Engineer: The target is a resolvase RNase H domain fold protein from Deinococci.

Target sequence: MIVALDPGRNIGVAFVNPLGRLVYRTIITLGDLETLLIPAGTTVVVGDGTGSEAVQRVLRARALSFALVDETGTSLEARALYFRDHPPRGVWRLLPKGLRVPPRLIDDYAAYALALRYLRLQQGAAQPVT

Starting nanobody, numbered sequentially along its chain: QVQLQESGGGLVQAGGSLRLSCAASGNTSSIYIMGWYRQAPGKEREFVAGIVSDSTLYADSVKGRFTISRDNAKNTVYLQMNSLKPEDTAVYYCAAFASSTRKTYWGQGTQVTVSS

This is the structural model for those sequences.
């Protein structure tokens, strides 16, 4: 099990199995991260973008180890993953992919994109953060 | 608000079995992360078993002996504890994260005592 955290004004959360299936997703605040239930044995993954240091500080205060993952391009990946899970309906199916806009903030799917990126990096090598 | 109530604790001999229950009440529709934790005297609280949506996780010390399960219709999570050891003696706590409130809730605990 992987939990990926997308830092920012809100924190996207995605629980992902080792095969890349999205198990659970939510959006929380930094304060909520202090009490988010993270079962032991879950690999914690954090994006390296804006707000990452604050997330890392909370995780260190909780004695949780984590891996950092580059956030470059995750917004585009998140949109693709969102529409894979929420296909457009009716006439909206006629829009080109580049014009499709999610009806809400998708920080949870940005976290999912981070988890999938981490899994791809496992095929090469991942650097643990101490 | 969410309230959690554990039950099923007690005294059992080594090698025996117990089934713990955790009934959730209140605003339970947003609960997808639940787990069991335990605290032995003089030790820190430790993770035992958890459910994230439909996926289960176990501490290494209980793998193959304990089984976590959930009944969504009853808003209840269970911990089936088999092949109990004296080292399993602790107060067992249920925990749940509710996404609607973004808070983790804890039960008051149930005592499990395993005699040799």
């Amino acid at each position: 099990m992987i939990v990926a955290l997308d830092p920012g004004r809100n924190i996207g959360v995605a629980f992902v199995n080792p095969l890349g299936r999205l198990v659970y997703r939510t959006i929380i605040t930094l304060g909520d991260l202090e009490t988010l239930l993270i079962p032991a044995g879950t690999t914690v993954v954090v994006g390296d973008g804006t707000g990452s240091e604050a997330v890392q500080r909370v995780l260190r205060a909780r004695a949780l180890s984590f891996a950092l993952v580059d956030e470059t391009g995750t917004s585009l990946e998140a949109r693709a993953l969102y529409f894979r899970d929420h296909p457009p309906r009716g006439v909206w199916r006629l829009l080109p992919k580049g014009l499709r806009v999610p009806p809400r903030l998708i920080d949870d799917y940005a976290a999912y994109a981070l988890a999938l990126r981490y899994l791809r990096l496992q095929q090469g090598a991942a650097q643990p953060v101490t | 608000q969410v309230q959690l109530q554990e039950s099923g604790g007690g005294l059992v001999q080594a090698g025996g079995s117990l089934r713990l229950s955790c009934a959730a009440s209140g605003n339970t529709s947003s609960i997808y992360i639940m787990g069991w934790y335990r605290q032995a005297p003089g030790k820190e609280r430790e993770f035992v078993a958890g459910i994230v949506s439909d996926s289960t996780l176990y501490a290494d010390s209980v793998k193959g002996r304990f089984t976590i399960s959930r009944d969504n219709a009853k808003n209840t999570v269970y911990l089936q504890m088999n092949s109990l050891k004296p080292e399993d003696t602790a107060v067992y706590y249920c925990a749940a994260f509710a996404s609607s409130t973004r808070k983790t809730y804890w039960g008051q605990g149930t005592q499990v005592t395993v005699s040799s």

Analyst: Every structure and binding outcome here is a prediction from a modeled interface, not a measurement.

Engineer: With the starting nanobody as the template, what does Tyr32Phe in CDR1 do?

Analyst: It is predicted to weaken binding greatly. The binder's Tyr32 rests against target Tyr24, whereas the phenylalanine design has no reliable placement on the target. Only a hydroxyl is removed, which suggests that a polar group on this ring matters.

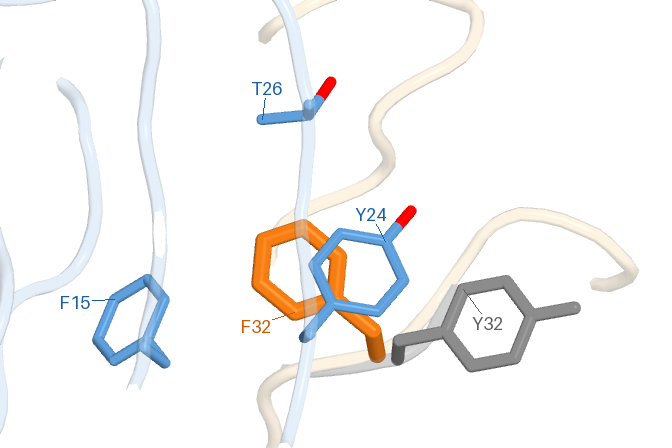
Tyr32Phe is shown near target Phe15, Tyr24 and Thr26, with the old side chain gray, the new one orange and target residues blue. Here and below, any dashes link polar atoms that lie close in one sampled model; the description keeps to bonds found in a majority of the models.

Engineer: What about Tyr32His at the same position?

Analyst: Predicted binding is improved, and this design becomes the template. Histidine lies against target Tyr24 just as tyrosine does, so the contacts alone don't explain the gain. A ring with some polarity may be what suits this spot, since histidine and tyrosine both offer one and phenylalanine does not.

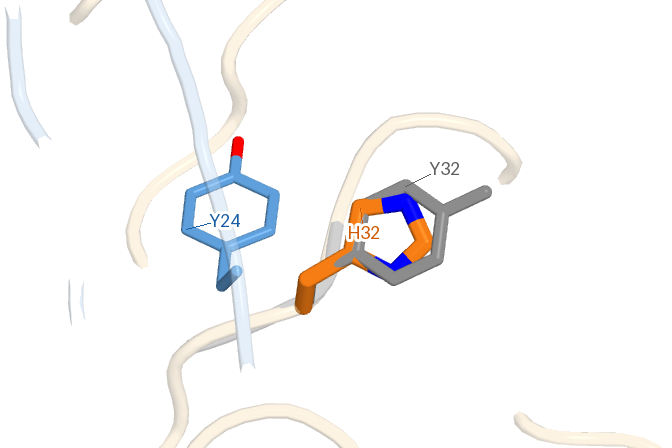
Tyr32His is shown beside target Tyr24.

Engineer: How does Phe97Tyr in CDR3 fare?

Analyst: The predicted effect is negative. The binder's Phe97 touches target Leu36, and tyrosine reaches Thr35 and Leu37 as well. Touching more residues need not mean a better fit: the added hydroxyl may be costly to bury among these largely nonpolar neighbors.

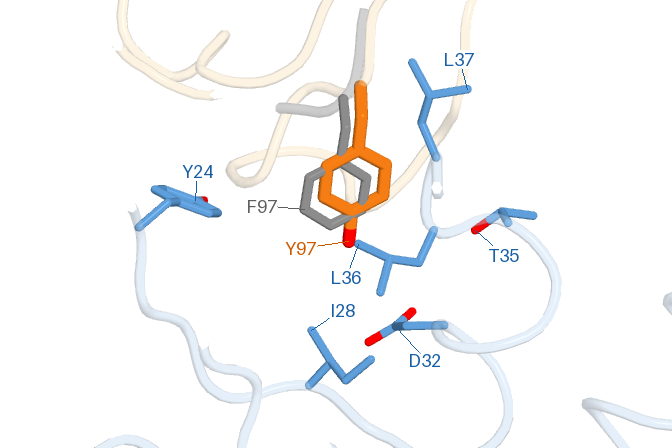
Phe97Tyr is shown with target residues including Thr35, Leu36 and Leu37.

Engineer: And Phe97Leu?

Analyst: Predicted binding is sharply reduced. The template holds a flat aromatic ring against target Leu36, but with leucine no dependable complex emerges. Leucine is also hydrophobic, so the ring's size or shape probably matters.

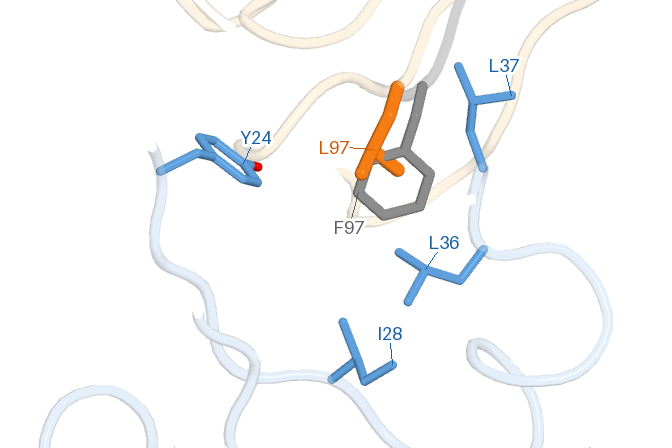
Phe97Leu appears among target Tyr24, Ile28, Leu36 and Leu37.

Engineer: In CDR2, what happens with Ser53Trp?

Analyst: The predicted effect is strongly negative. Serine touches target Val23 and hydrogen-bonds to its backbone. Tryptophan touches Val23 and Tyr24 but loses that bond, and the binder's Val52 loses its own contact with Val23. The binder's Arg102 gains a hydrogen bond to the backbone of target Ile27, yet that apparently cannot make up for a bulky ring disturbing CDR2.

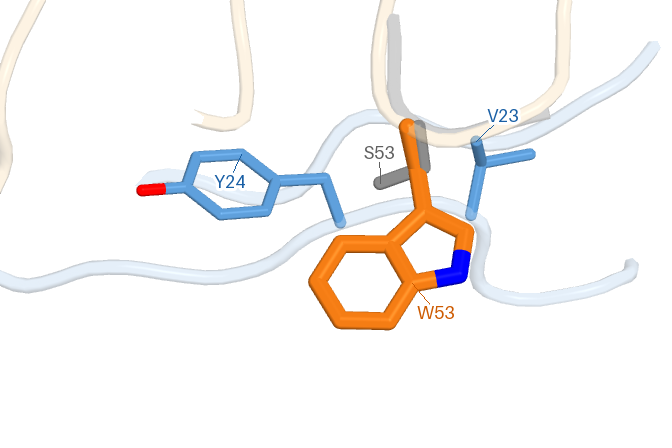
Ser53Trp is shown next to target Val23 and Tyr24.

Engineer: What does Leu57Val do, further along CDR2?

Analyst: This mutation is predicted to weaken binding. Both side chains contact target Met1 and Pro39. The binder's Val52 even gains a contact with Met1, and its Ser55 with target Val23. The contacts don't account for the loss, though the shorter valine may fill the space less well.

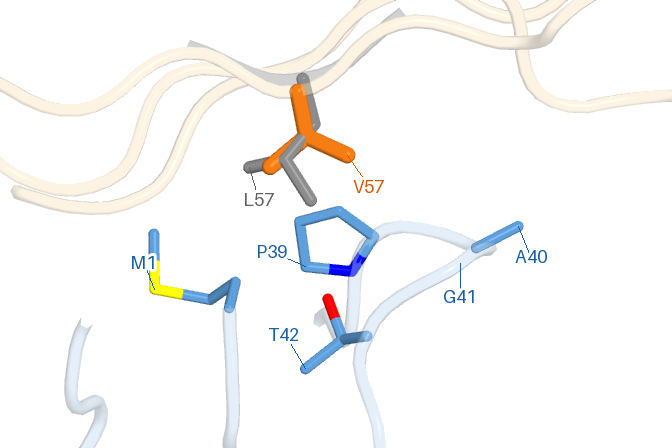
Leu57Val is shown with target Met1 and the stretch from Pro39 to Thr42.

Engineer: How about Val52Leu in the same loop?

Analyst: Predicted binding is greatly reduced. Valine nestles against target Phe15, Val23 and Pro39, a nonpolar patch, while the leucine design finds no convincing position. A plausible reading is that the patch has little room for a longer side chain.

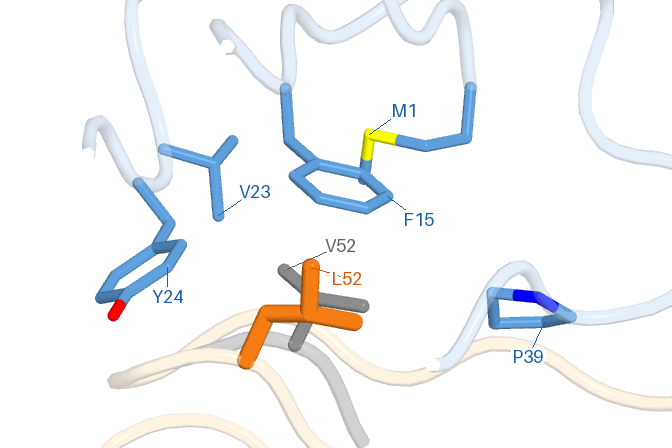
Val52Leu appears among target Met1, Phe15, Val23, Tyr24 and Pro39.

Engineer: What is the result of Ser55Val, also in CDR2?

Analyst: It is predicted to strengthen binding, so the template now carries both His32 and Val55. Serine only grazes target Met1, Arg21 and Val23. Valine settles against Met1 and Val23, and the binder's Val52 gains a contact with Met1. Replacing a small polar group with a compact hydrophobic one probably extends the nonpolar cluster around this loop.

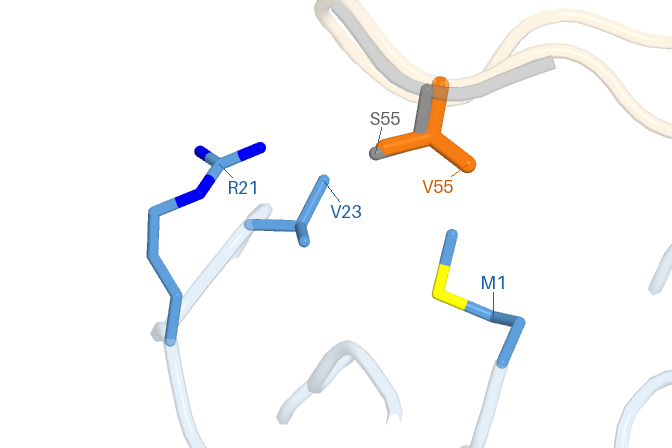
Ser55Val is shown with target Met1, Arg21 and Val23.

Engineer: From that template, what does Val55His do?

Analyst: Predicted binding is reduced, and Val55 stays. Histidine still meets target Met1 and Val23, but the contact between the binder's Val52 and Met1 disappears. The larger, more polar ring seems a poorer match for these hydrophobic side chains.

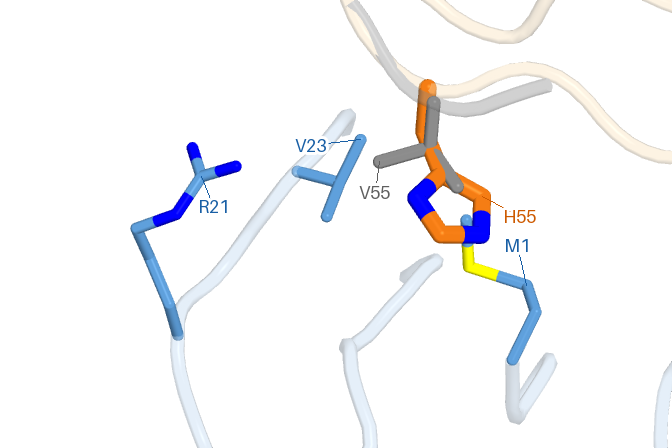
Val55His is shown beside target Met1, Arg21 and Val23.

Engineer: Back at binder position 57, what about Leu57Ile?

Analyst: Predicted binding is essentially unchanged, and the template keeps leucine. Isoleucine makes the same contacts with target Met1 and Pro39. Together with the valine result, this suggests that hydrophobic volume matters more here than where the side chain branches.

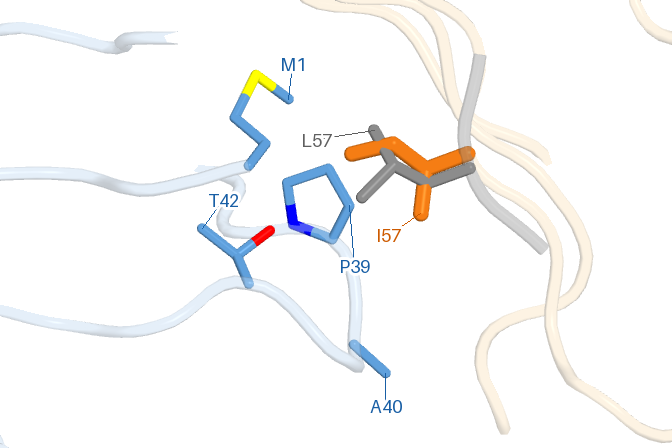
Leu57Ile appears with target Met1, Pro39, Ala40 and Thr42.

Engineer: How does Asp54Glu in CDR2 turn out?

Analyst: Its predicted effect is strongly negative. Aspartate forms a salt bridge with target Arg21, while glutamate keeps no lasting contact with the target. The charge is the same, so the extra methylene presumably puts the carboxylate in the wrong place for pairing.

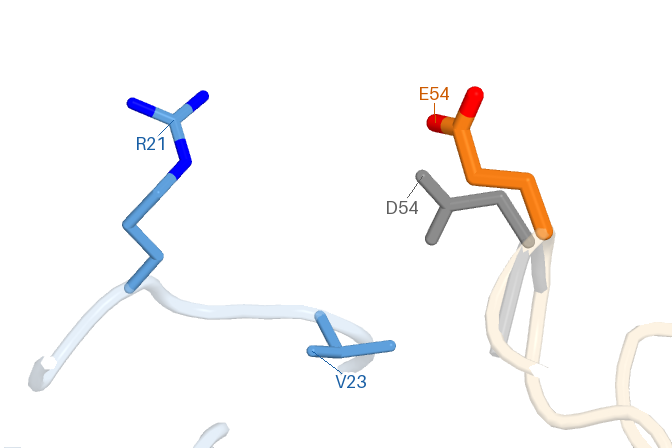
Asp54Glu is shown near target Arg21 and Val23.

Engineer: What does Phe97Tyr do now that the template has Val55?

Analyst: Again it is predicted to weaken binding. This time tyrosine contacts only target Leu36, as phenylalanine does, and the binder's Ile33 gains a contact with target Pro39. Those contacts offer no clear cause, but a loss in both backgrounds points to the hydroxyl being unwelcome.

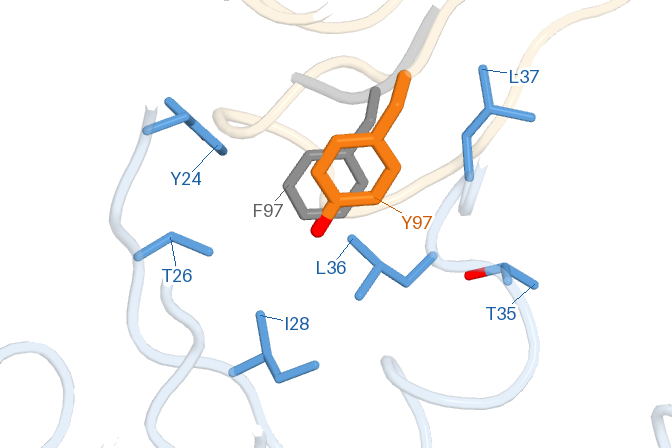
Phe97Tyr is shown among target Tyr24, Thr26, Ile28, Thr35, Leu36 and Leu37.

Engineer: And Ile33Val in CDR1?

Analyst: Predicted binding is reduced by a wide margin. Isoleucine spans target Phe15, Tyr24 and Leu37, whereas valine no longer reaches Phe15. The binder's Val52 also loses touch with target Met1 and Pro39. Removing a single carbon appears to loosen the packing beyond the mutated site.

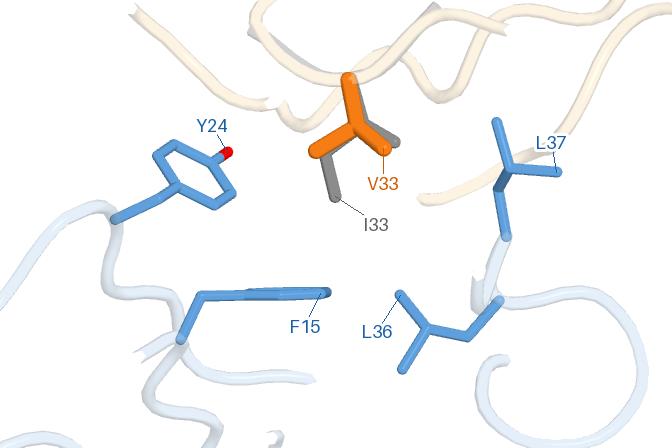
Ile33Val appears with target Phe15, Tyr24, Leu36 and Leu37.

Engineer: What comes of Val52Ile in CDR2?

Analyst: The predicted effect is negative. Isoleucine retains valine's contacts with target Met1, Phe15, Val23 and Pro39 and adds Tyr24. Since leucine also does poorly, the site may already be full with valine. Isoleucine shares valine's branching near the backbone, which could be why its penalty is milder.

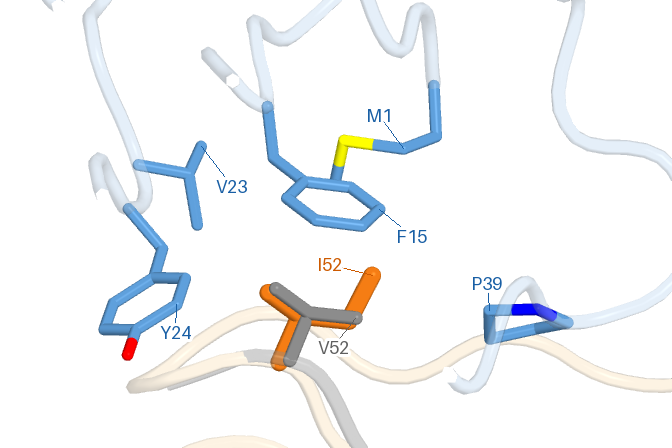
Val52Ile is shown among target Met1, Phe15, Val23, Tyr24 and Pro39.

Engineer: How does the design with Leu57Tyr compare?

Analyst: The mutation is predicted to weaken binding severely. Leucine sits against target Met1 and Pro39, but the tyrosine complex is too uncertain to assign contacts. A large ring with a polar tip may exceed what this site accepts, just as valine seems to fall short of filling it.

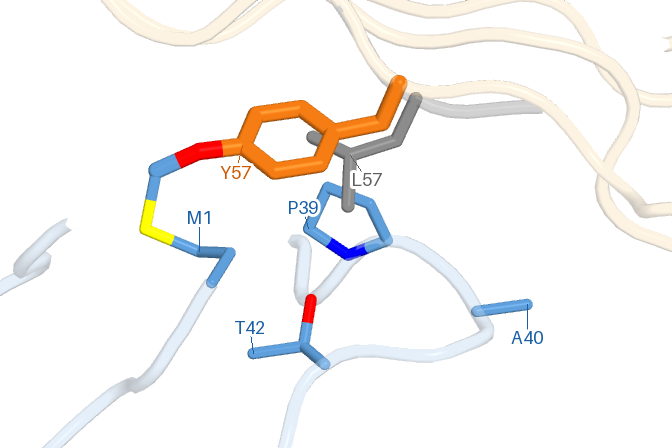
Leu57Tyr is shown near target Met1, Pro39, Ala40 and Thr42.

Engineer: What about Asp54Asn?

Analyst: Predicted binding is reduced. Asparagine is close to aspartate in size but neutral, and the salt bridge to target Arg21 is lost with no stable contact in its place. Taken with glutamate, this implies that the position needs both the negative charge and the short reach.

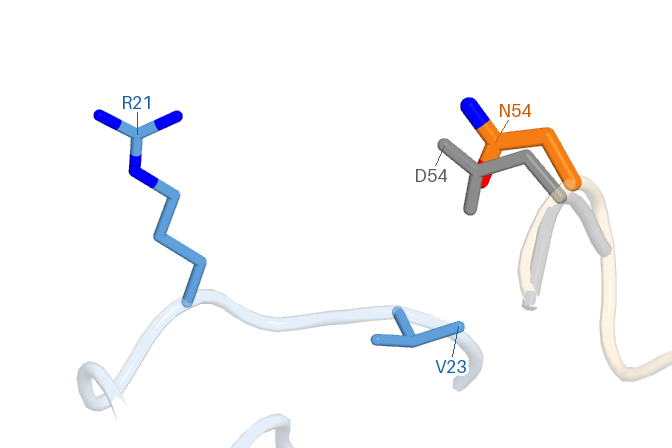
Asp54Asn appears beside target Arg21 and Val23.

Engineer: What happens with Ile33Phe in CDR1?

Analyst: The predicted effect is strongly negative. The nanobody adopts a different pose, in which phenylalanine meets target Leu95, Pro96 and Leu99 instead of isoleucine's partners Phe15, Tyr24 and Leu37. The ring is probably too bulky for the original site.

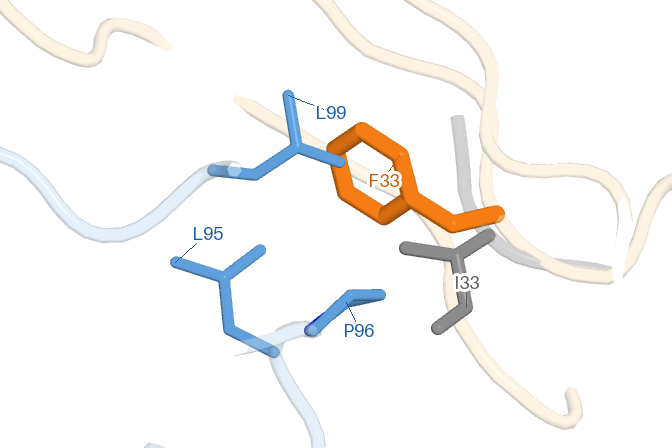
Ile33Phe is shown with target Leu95, Pro96 and Leu99, with the old binder laid onto the new pose.

Engineer: And Phe97Ile in CDR3?

Analyst: It is predicted to weaken binding greatly. Phenylalanine's contact with target Leu36 gives way to a complex with no trustworthy arrangement. As with leucine, a branched aliphatic side chain seems unable to stand in for the aromatic ring.

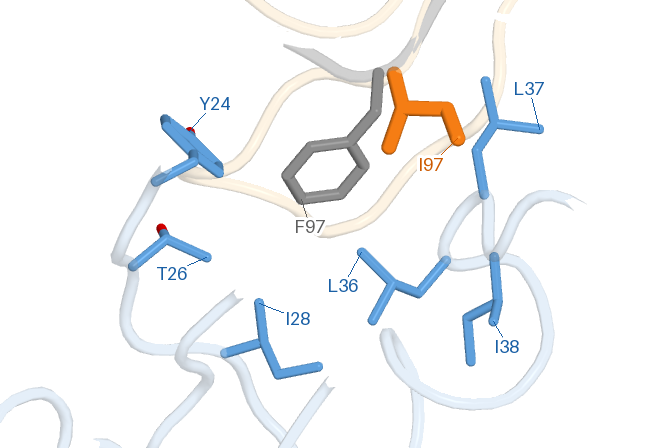
Phe97Ile is shown near target residues including Tyr24, Ile28, Leu36 and Leu37, with the variant laid onto the earlier design's pose.

Engineer: Which design is best overall?

Analyst: It is the template carrying Tyr32His and Ser55Val. Its predicted binding is greatly improved over the starting nanobody, and its interface is modeled with confidence.

Its sequence is: QVQLQESGGGLVQAGGSLRLSCAASGNTSSIHIMGWYRQAPGKEREFVAGIVSDVTLYADSVKGRFTISRDNAKNTVYLQMNSLKPEDTAVYYCAAFASSTRKTYWGQGTQVTVSS

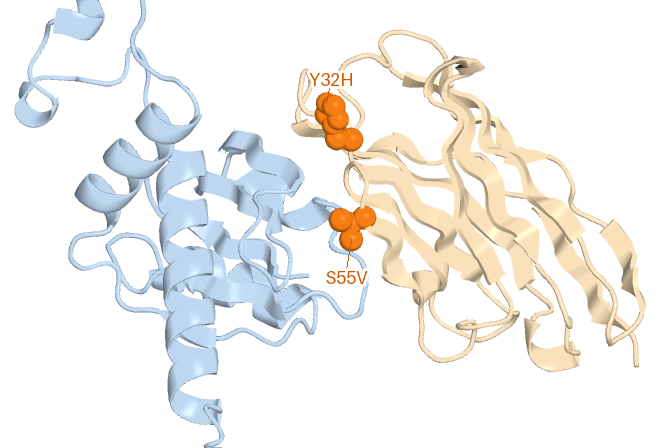
The whole final complex shows the target in pale blue and the binder in pale orange, with the mutated side chains His32 and Val55 as orange spheres.

Engineer: What does this target want from a binder?

Analyst: The predictions favor closely sized hydrophobic side chains against the target surface formed by Met1, Phe15, Val23, Tyr24, Leu37 and Pro39. On the binder, that means isoleucine at 33, valine at 52 and 55, and leucine or isoleucine at 57. They also favor phenylalanine at 97 against target Leu36, and a polar ring at 32, preferably histidine, against target Tyr24.

Short polar residues complete the modeled fit, with the binder's Ser53 bonding to the backbone of target Val23 and its Asp54 pairing with target Arg21. The binder's Arg102 forms a salt bridge with target Asp32, and its Thr104 bonds to the backbone of target Thr35. Its Tyr37 and Ala95 meet target Leu37, and its Phe47 meets target Pro39 and Ala40. No design mutates those five positions, so their preferences remain open.

The predictions argue against enlarging binder residues 33 and 52, shortening 33 or 57, putting a bulky ring at 53, 55 or 57, and changing the length or charge of Asp54. They also disfavor a wholly nonpolar ring at 32, and either adding a hydroxyl to Phe97 or replacing its ring with a branched chain.